The target is a DUF1990 domain-containing protein from Actinomycetes.

Target sequence: MSPDLAALTAVPFTYPEVGATRDGDLPAGVHVVRRRAVVGQGDDAFDRAVAAVFDWAPQRHAGLRVRASGPASEEGAVVLMTAGFPPVGLRIPCRVVWSLTTGPRRGYAYGTLPGHPESGEESFLVSRDGADVVFEMVAFSRLATRAARLGGPVSRVLQSIALTRYTGAVRRAARG

Starting binder sequence: DPTEERVILFFFLFPLFRPDNGDDEDEAAEVLDEFSSGNFVKAILQLLSLVLPPEEFSDFIREDGAELLEFLESSEDED

Every structure and every binding effect discussed here is a computational prediction, not a laboratory measurement.

The first mutant carried Phe60His/Glu63Asp, and the pair was predicted to destabilize the complex strongly relative to the starting design. Both positions lie on the binder's fourth helix. Phe60 had rested against the target's Ser160, Ile161 and Thr164, while Glu63 only grazed the target's Arg35. The mutant's modelled pose was too uncertain to say what His60 or Asp63 touched. Histidine is smaller and more polar than phenylalanine, which may suit the greasy part of this surface less well, but the two replacements were not separated. The starting design remained the best design so far.

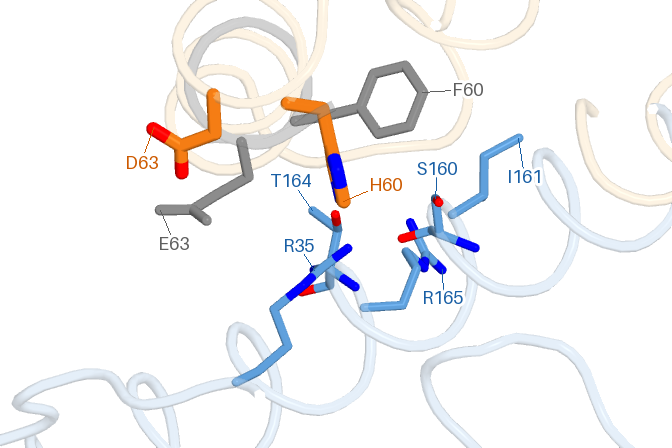
Close-up of Phe60His/Glu63Asp, with the old side chains in gray, the new ones in orange and target residues Arg35, Ser160, Ile161, Thr164 and Arg165 in blue; the mutant is laid onto the earlier design's pose. In every panel, a dashed line is a polar contact in that particular model; the discussion ignores those that don't recur across predictions.

The next mutant carried a single replacement, Phe11Val, on the binder's first helix. The predicted effect was neutral. Phe11 had lain against the target's Val88; the smaller Val11 made only a marginal contact with the target's Phe85. The binder's Glu67 also lost its contacts with the target's Arg156 and Ser160, including a hydrogen bond to Ser160. That so much could change without a penalty suggests that the phenylalanine's bulk contributed little here. The mutant was not carried forward.

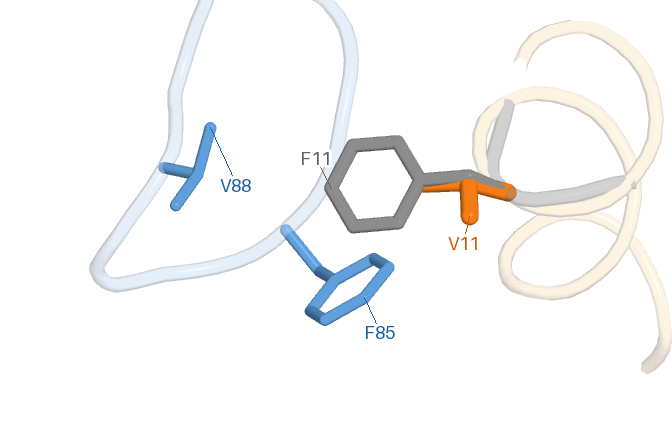
Close-up of Phe11Val, with target residues Phe85 and Val88.

Phe11Ala came next, made again in the starting design. It too was predicted to be neutral. Ala11, smaller still, kept a contact with the target's Val88, although the binder's Leu9 no longer touched the target's Val157. Together with the valine mutant, this suggests an edge of the interface where side-chain size matters little. The best design so far did not change.

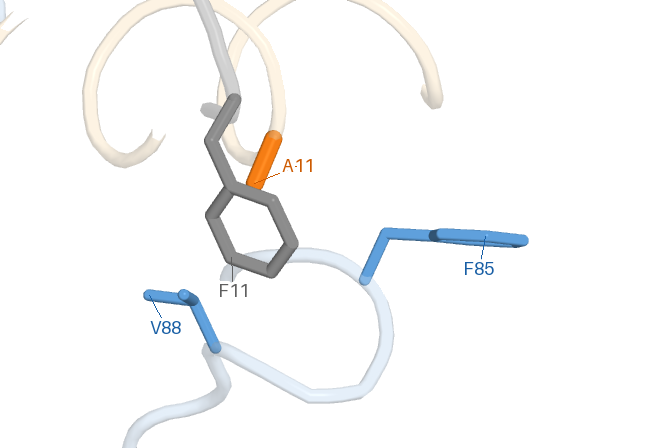
Close-up of Phe11Ala, with target residues Phe85 and Val88.

Two residues earlier on the same helix, the next mutant carried Leu9His. By the model, it was much less likely to bind. Leu9 had been nestled against the target's Val157 and Leu158, two greasy side chains. The mutant gave no reliable pose, so the surroundings of His9 are unknown. A plausible reason is polarity: histidine is a poorer partner than leucine for a hydrophobic patch. This was the only replacement, so the large predicted loss belongs to it. The starting design stayed in place.

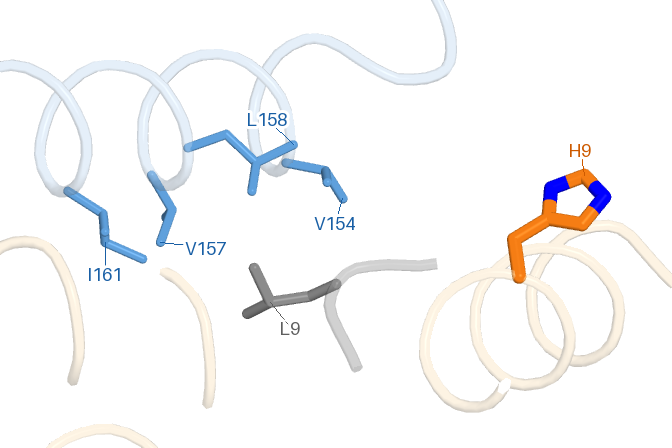
Close-up of Leu9His, with target residues Val154, Val157, Leu158 and Ile161; the mutant is laid onto the earlier design's pose.

Pro15Ala/Phe60Tyr was the next mutant, and it was computed to be strongly favorable. Ala15, on the first helix, still touched the target's Phe85, as Pro15 had. Tyr60 kept the contacts of Phe60 with the target's Ser160, Ile161 and Thr164. Elsewhere the binder even lost contacts: Phe11 with Val88, Glu67 with Arg156, and the hydrogen bond from Asp64 to Ser160. The listed contacts therefore do not explain the gain, and it cannot be assigned to either replacement. What can be said is that tyrosine preserved the aromatic ring at position 60. Both replacements were carried forward in the new best design so far.

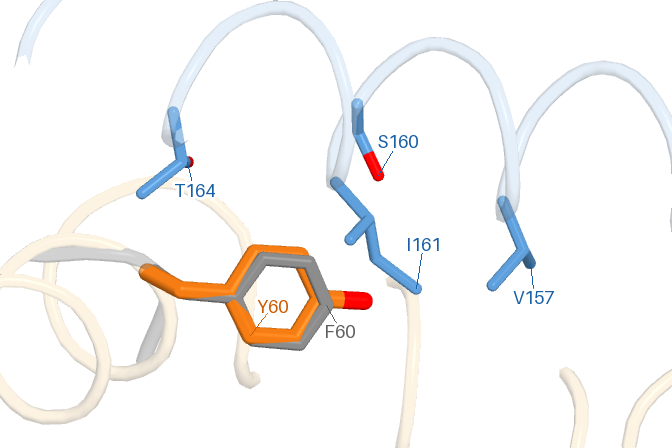
Close-up of Phe60Tyr, with target residues Val157, Ser160, Ile161 and Thr164.

To that design the next mutant added Pro19Lys, near the end of the first helix. The replacement was predicted to be beneficial. Pro19 had made no lasting contact with the target, whereas the side chain of Lys19 formed a hydrogen bond to the backbone of the target's Arg60. Other contacts were reshuffled: Glu55 gained a salt bridge with Arg171 and Glu67 regained Arg156, but Leu9 lost Leu158, and Glu56 lost both His61 and its salt bridge with Arg165. A likely reason for the gain is that lysine's long, polar side chain could reach a partner that proline could not. Lys19 was kept, giving a new best design so far.

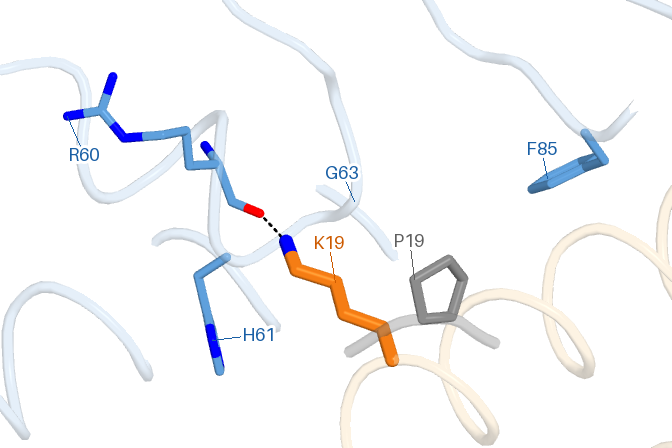
Close-up of Pro19Lys, with target residues Arg60, His61, Gly63 and Phe85.

The following mutant carried Leu48Phe/Pro53Leu. Its predicted effect was strongly negative. Leu48, on the third helix, had touched the target's Ile161; Phe48 reached both Val157 and Ile161. Pro53, in the loop before the fourth helix, had no lasting contact, while Leu53 lay against the target's Arg172. On paper the mutant gained contacts, so the contacts do not account for the result, and the two replacements cannot be told apart. The best design so far was unchanged.

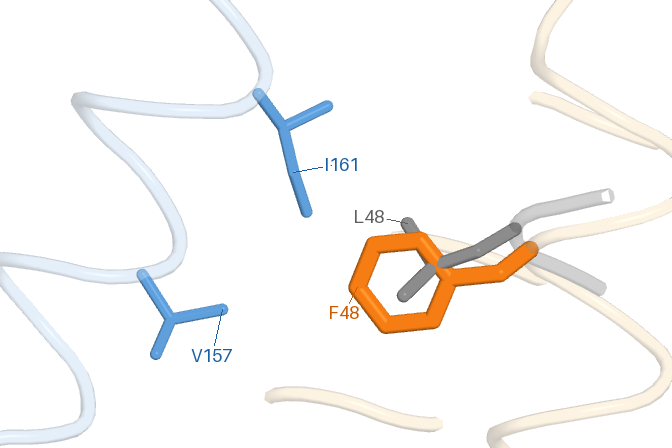
Close-up of Leu48Phe, with target residues Val157 and Ile161.

Asp20Glu/Leu52Ser, the next mutant, was predicted to destabilize the complex by a large margin. Asp20, on the first helix, had formed a salt bridge with the target's Arg165, and Leu52, in the loop, had covered Thr164 and Arg165. No trustworthy pose emerged for the mutant. Glutamate keeps the negative charge of aspartate, but serine is much smaller and more polar than leucine, so lost coverage in the loop is one possible reason. The pair leaves this unproven, and neither replacement was kept.

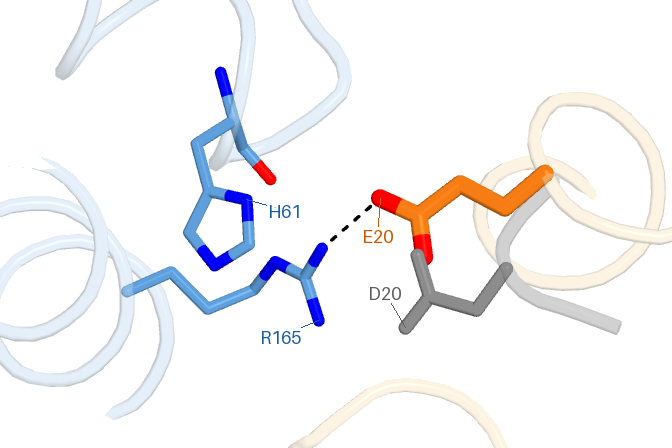
Close-up of Asp20Glu, with target residues His61 and Arg165.

The next mutant changed neighboring loop residues, Leu52Asp/Pro53Tyr, and was much less likely to bind, by the model. Asp52 and Tyr53 each made only a slight contact with the target's Thr164, whereas Leu52 had covered both Thr164 and Arg165. The binder also shifted on the target. Pro54 and Phe57 now met Thr164 and Glu67 met Pro153, but Glu5 lost Val154, Leu9 lost Val157, and the backbone of Val51 lost its hydrogen bond to Arg165. The small, charged aspartate may have been a poor substitute for leucine's greasy bulk, though Tyr53 could share the blame. The best design so far stood.

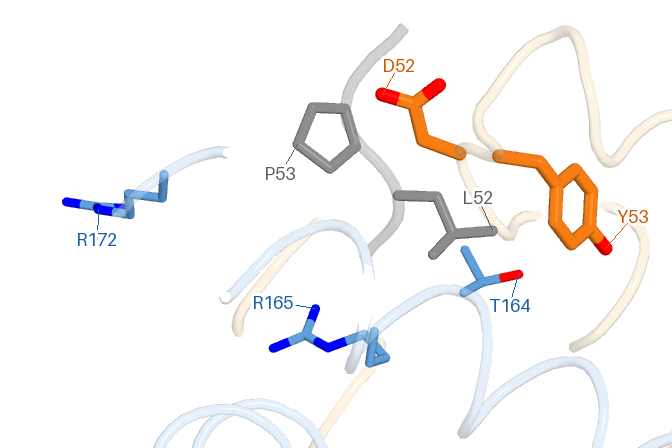
Close-up of Leu52Asp/Pro53Tyr, with target residues Thr164, Arg165 and Arg172.

Leu48Pro/Glu55Ala followed, and was computed to be strongly unfavorable. Leu48 had touched the target's Ile161, and Glu55, on the fourth helix, had formed salt bridges with Arg171 and Arg175. The mutant's pose could not be placed with confidence. Alanine has no charge to offer two arginines, which may explain part of the loss, but proline at position 48 came with it and its share is unknown. The mutant was set aside.

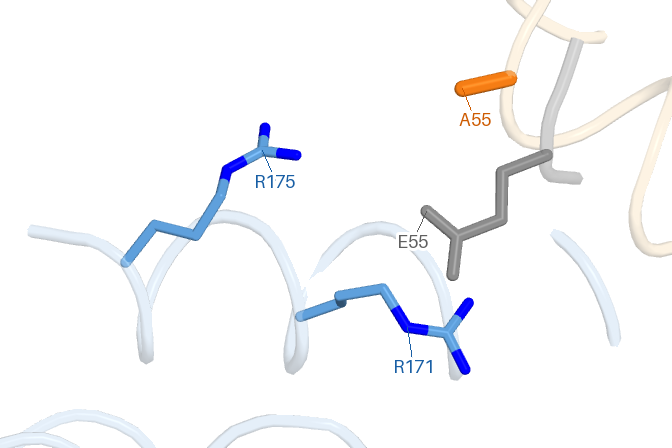
Close-up of Glu55Ala, with target residues Arg171 and Arg175.

The next mutant carried Lys19Met/Tyr60Phe, and the model predicted no real change. Met19 gave up the hydrogen bond to Arg60's backbone and instead lay against the target's His61 and Gly63. Phe60 held the same three neighbors as Tyr60: Ser160, Ile161 and Thr164. Asp64 regained its hydrogen bond to Ser160, while Glu63 lost Arg35. One reading is that greasy contacts made up for the lost polar one at position 19, although opposing effects of the two replacements could also have cancelled. Lys19 and Tyr60 stayed in the best design so far.

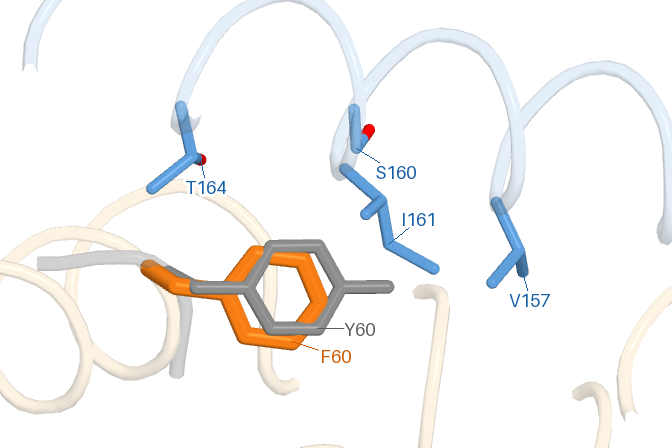
Close-up of Tyr60Phe, with target residues Val157, Ser160, Ile161 and Thr164.

In the next mutant, Glu5Trp/Tyr60Ile, the replacements sat on the first and fourth helices. Together they were predicted to be highly deleterious. Trp5 was well occupied: its side chain formed a hydrogen bond to the backbone of the target's Ala147 and lay against Ala147, Ala148 and Val154. Ile60, however, kept only Ser160. Leu9 also lost Val157, Glu55 lost its salt bridge with Arg175, and Glu63 lost Arg35. Isoleucine lacks an aromatic ring, which may be why it covered less of the target, but a cost from Trp5 cannot be excluded. Neither was carried forward.

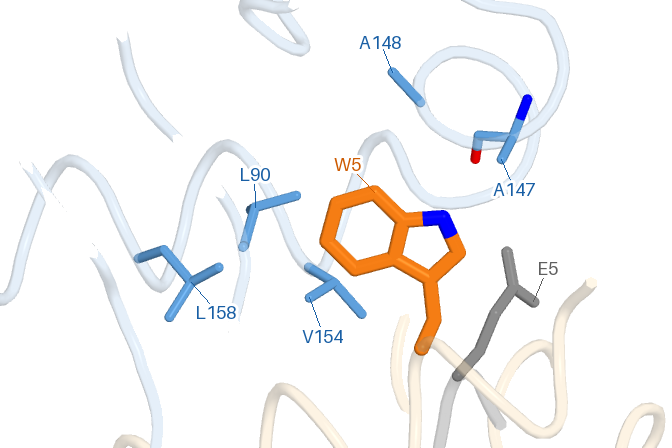
Close-up of Glu5Trp, with target residues Leu90, Ala147, Ala148, Val154 and Leu158; the old binder is laid onto the new pose.

Val31Ile/Leu52Phe was the next mutant, and it was predicted to stabilize the complex. Residue 31, on the second helix, had no lasting contact with the target before or after. In the loop, Phe52 kept Leu52's contacts with Thr164 and Arg165 and added Ile161, while Lys19 lost its hydrogen bond to Arg60's backbone. The larger aromatic side chain probably covered more of the target, though Ile31 might have helped indirectly. Both replacements entered the new best design so far.

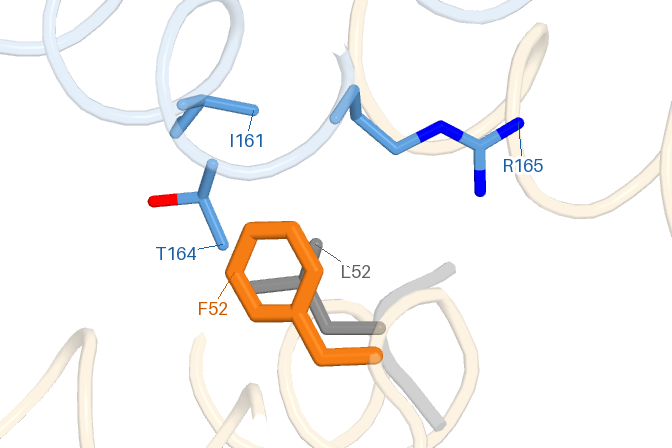
Close-up of Leu52Phe, with target residues Ile161, Thr164 and Arg165.

The next mutant carried Glu5Asp/Glu67Leu, and its predicted effect was neutral. Asp5 still touched the target's Val154. Leu67, on the fourth helix, kept Arg156 and added Val157. There were also new contacts elsewhere: a salt bridge from Glu4 to Arg149, Phe11 against Phe85, and a hydrogen bond from Tyr60 to Ser160. The contacts do not show why these additions brought no predicted gain. The best design so far was retained.

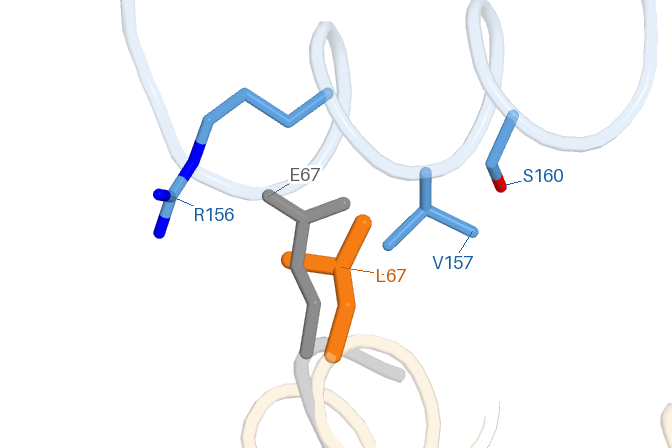
Close-up of Glu67Leu, with target residues Arg156, Val157 and Ser160.

Arg6Ala/Glu63Leu was the last mutant, and it was predicted to destabilize the complex strongly. Arg6, on the first helix, had no lasting contact with the target, and Glu63 only brushed Arg35. The mutant again lacked a dependable pose. Leucine cannot offer Arg35 a negative charge, but so slight a contact hardly explains so large a loss, and the two replacements were not separated.

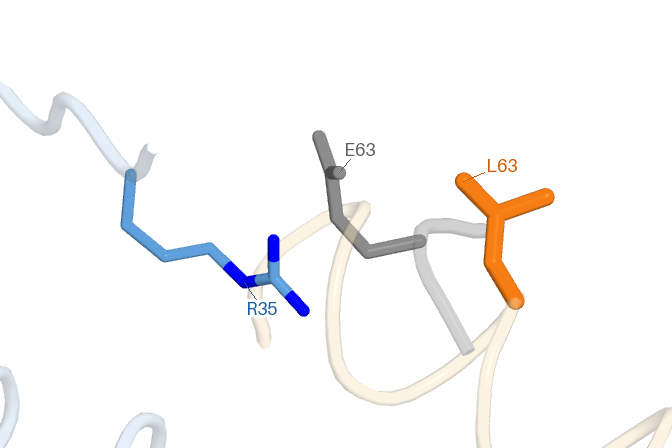
Close-up of Glu63Leu, with target residue Arg35; the mutant is laid onto the earlier design's pose.

The overall best was therefore the mutant that introduced Ile31 and Phe52, on top of Ala15, Lys19 and Tyr60. It was predicted to bind far better than the starting design.

Final binder sequence: DPTEERVILFFFLFALFRKDNGDDEDEAAEILDEFSSGNFVKAILQLLSLVFPPEEFSDYIREDGAELLEFLESSEDED

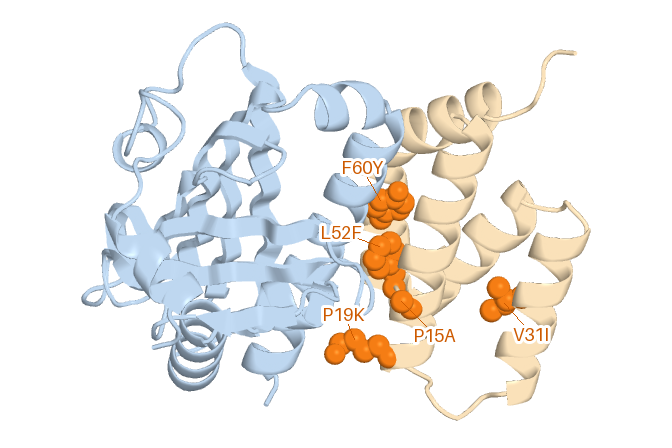
The whole final complex, with the target in pale blue, the binder in pale orange and the side chains that differ from the start shown as orange spheres.

The predictions favor a binder that pairs a greasy core with acidic side chains. The core faces the target's Val154, Val157, Leu158 and Ile161. Leucine at position 9 has the clearest support, since histidine alone was strongly unfavorable there. Position 60 favors an aromatic ring, either tyrosine or phenylalanine; histidine and isoleucine appeared only in poor mutants, each alongside another replacement. Position 52 favors a large greasy side chain, with phenylalanine in the best design, while serine and aspartate belonged to poor pairs. Leucine is the safer choice at position 48, because the pairs containing phenylalanine or proline both did badly. Phe12, Leu13, Leu16 and Phe71 also line the final interface but were never varied.

Around this core, the target's arginines call for negative charge. In the final model, Asp20 pairs with Arg165, Glu55 with Arg175, Glu56 with Arg171, and Asp64 with Arg35. The evidence from replacements is indirect: Glu55Ala and Asp20Glu were each tested only beside another replacement, and Glu56 and Asp64 were not tested at all.

Other positions appear more forgiving. Valine and alanine were both neutral at position 11. Lysine at position 19 was beneficial on its own, and methionine there was neutral when paired with Tyr60Phe. Aspartate at position 5 and leucine at position 67 were neutral together. The roles of positions 15, 31, 53 and 63 remain unresolved. What to avoid, on these predictions, is a polar side chain in the greasy core, the loss of the aromatic ring at position 60, and the assumption that more contacts mean better binding: Leu48Phe/Pro53Leu gained contacts and was still predicted to be much worse.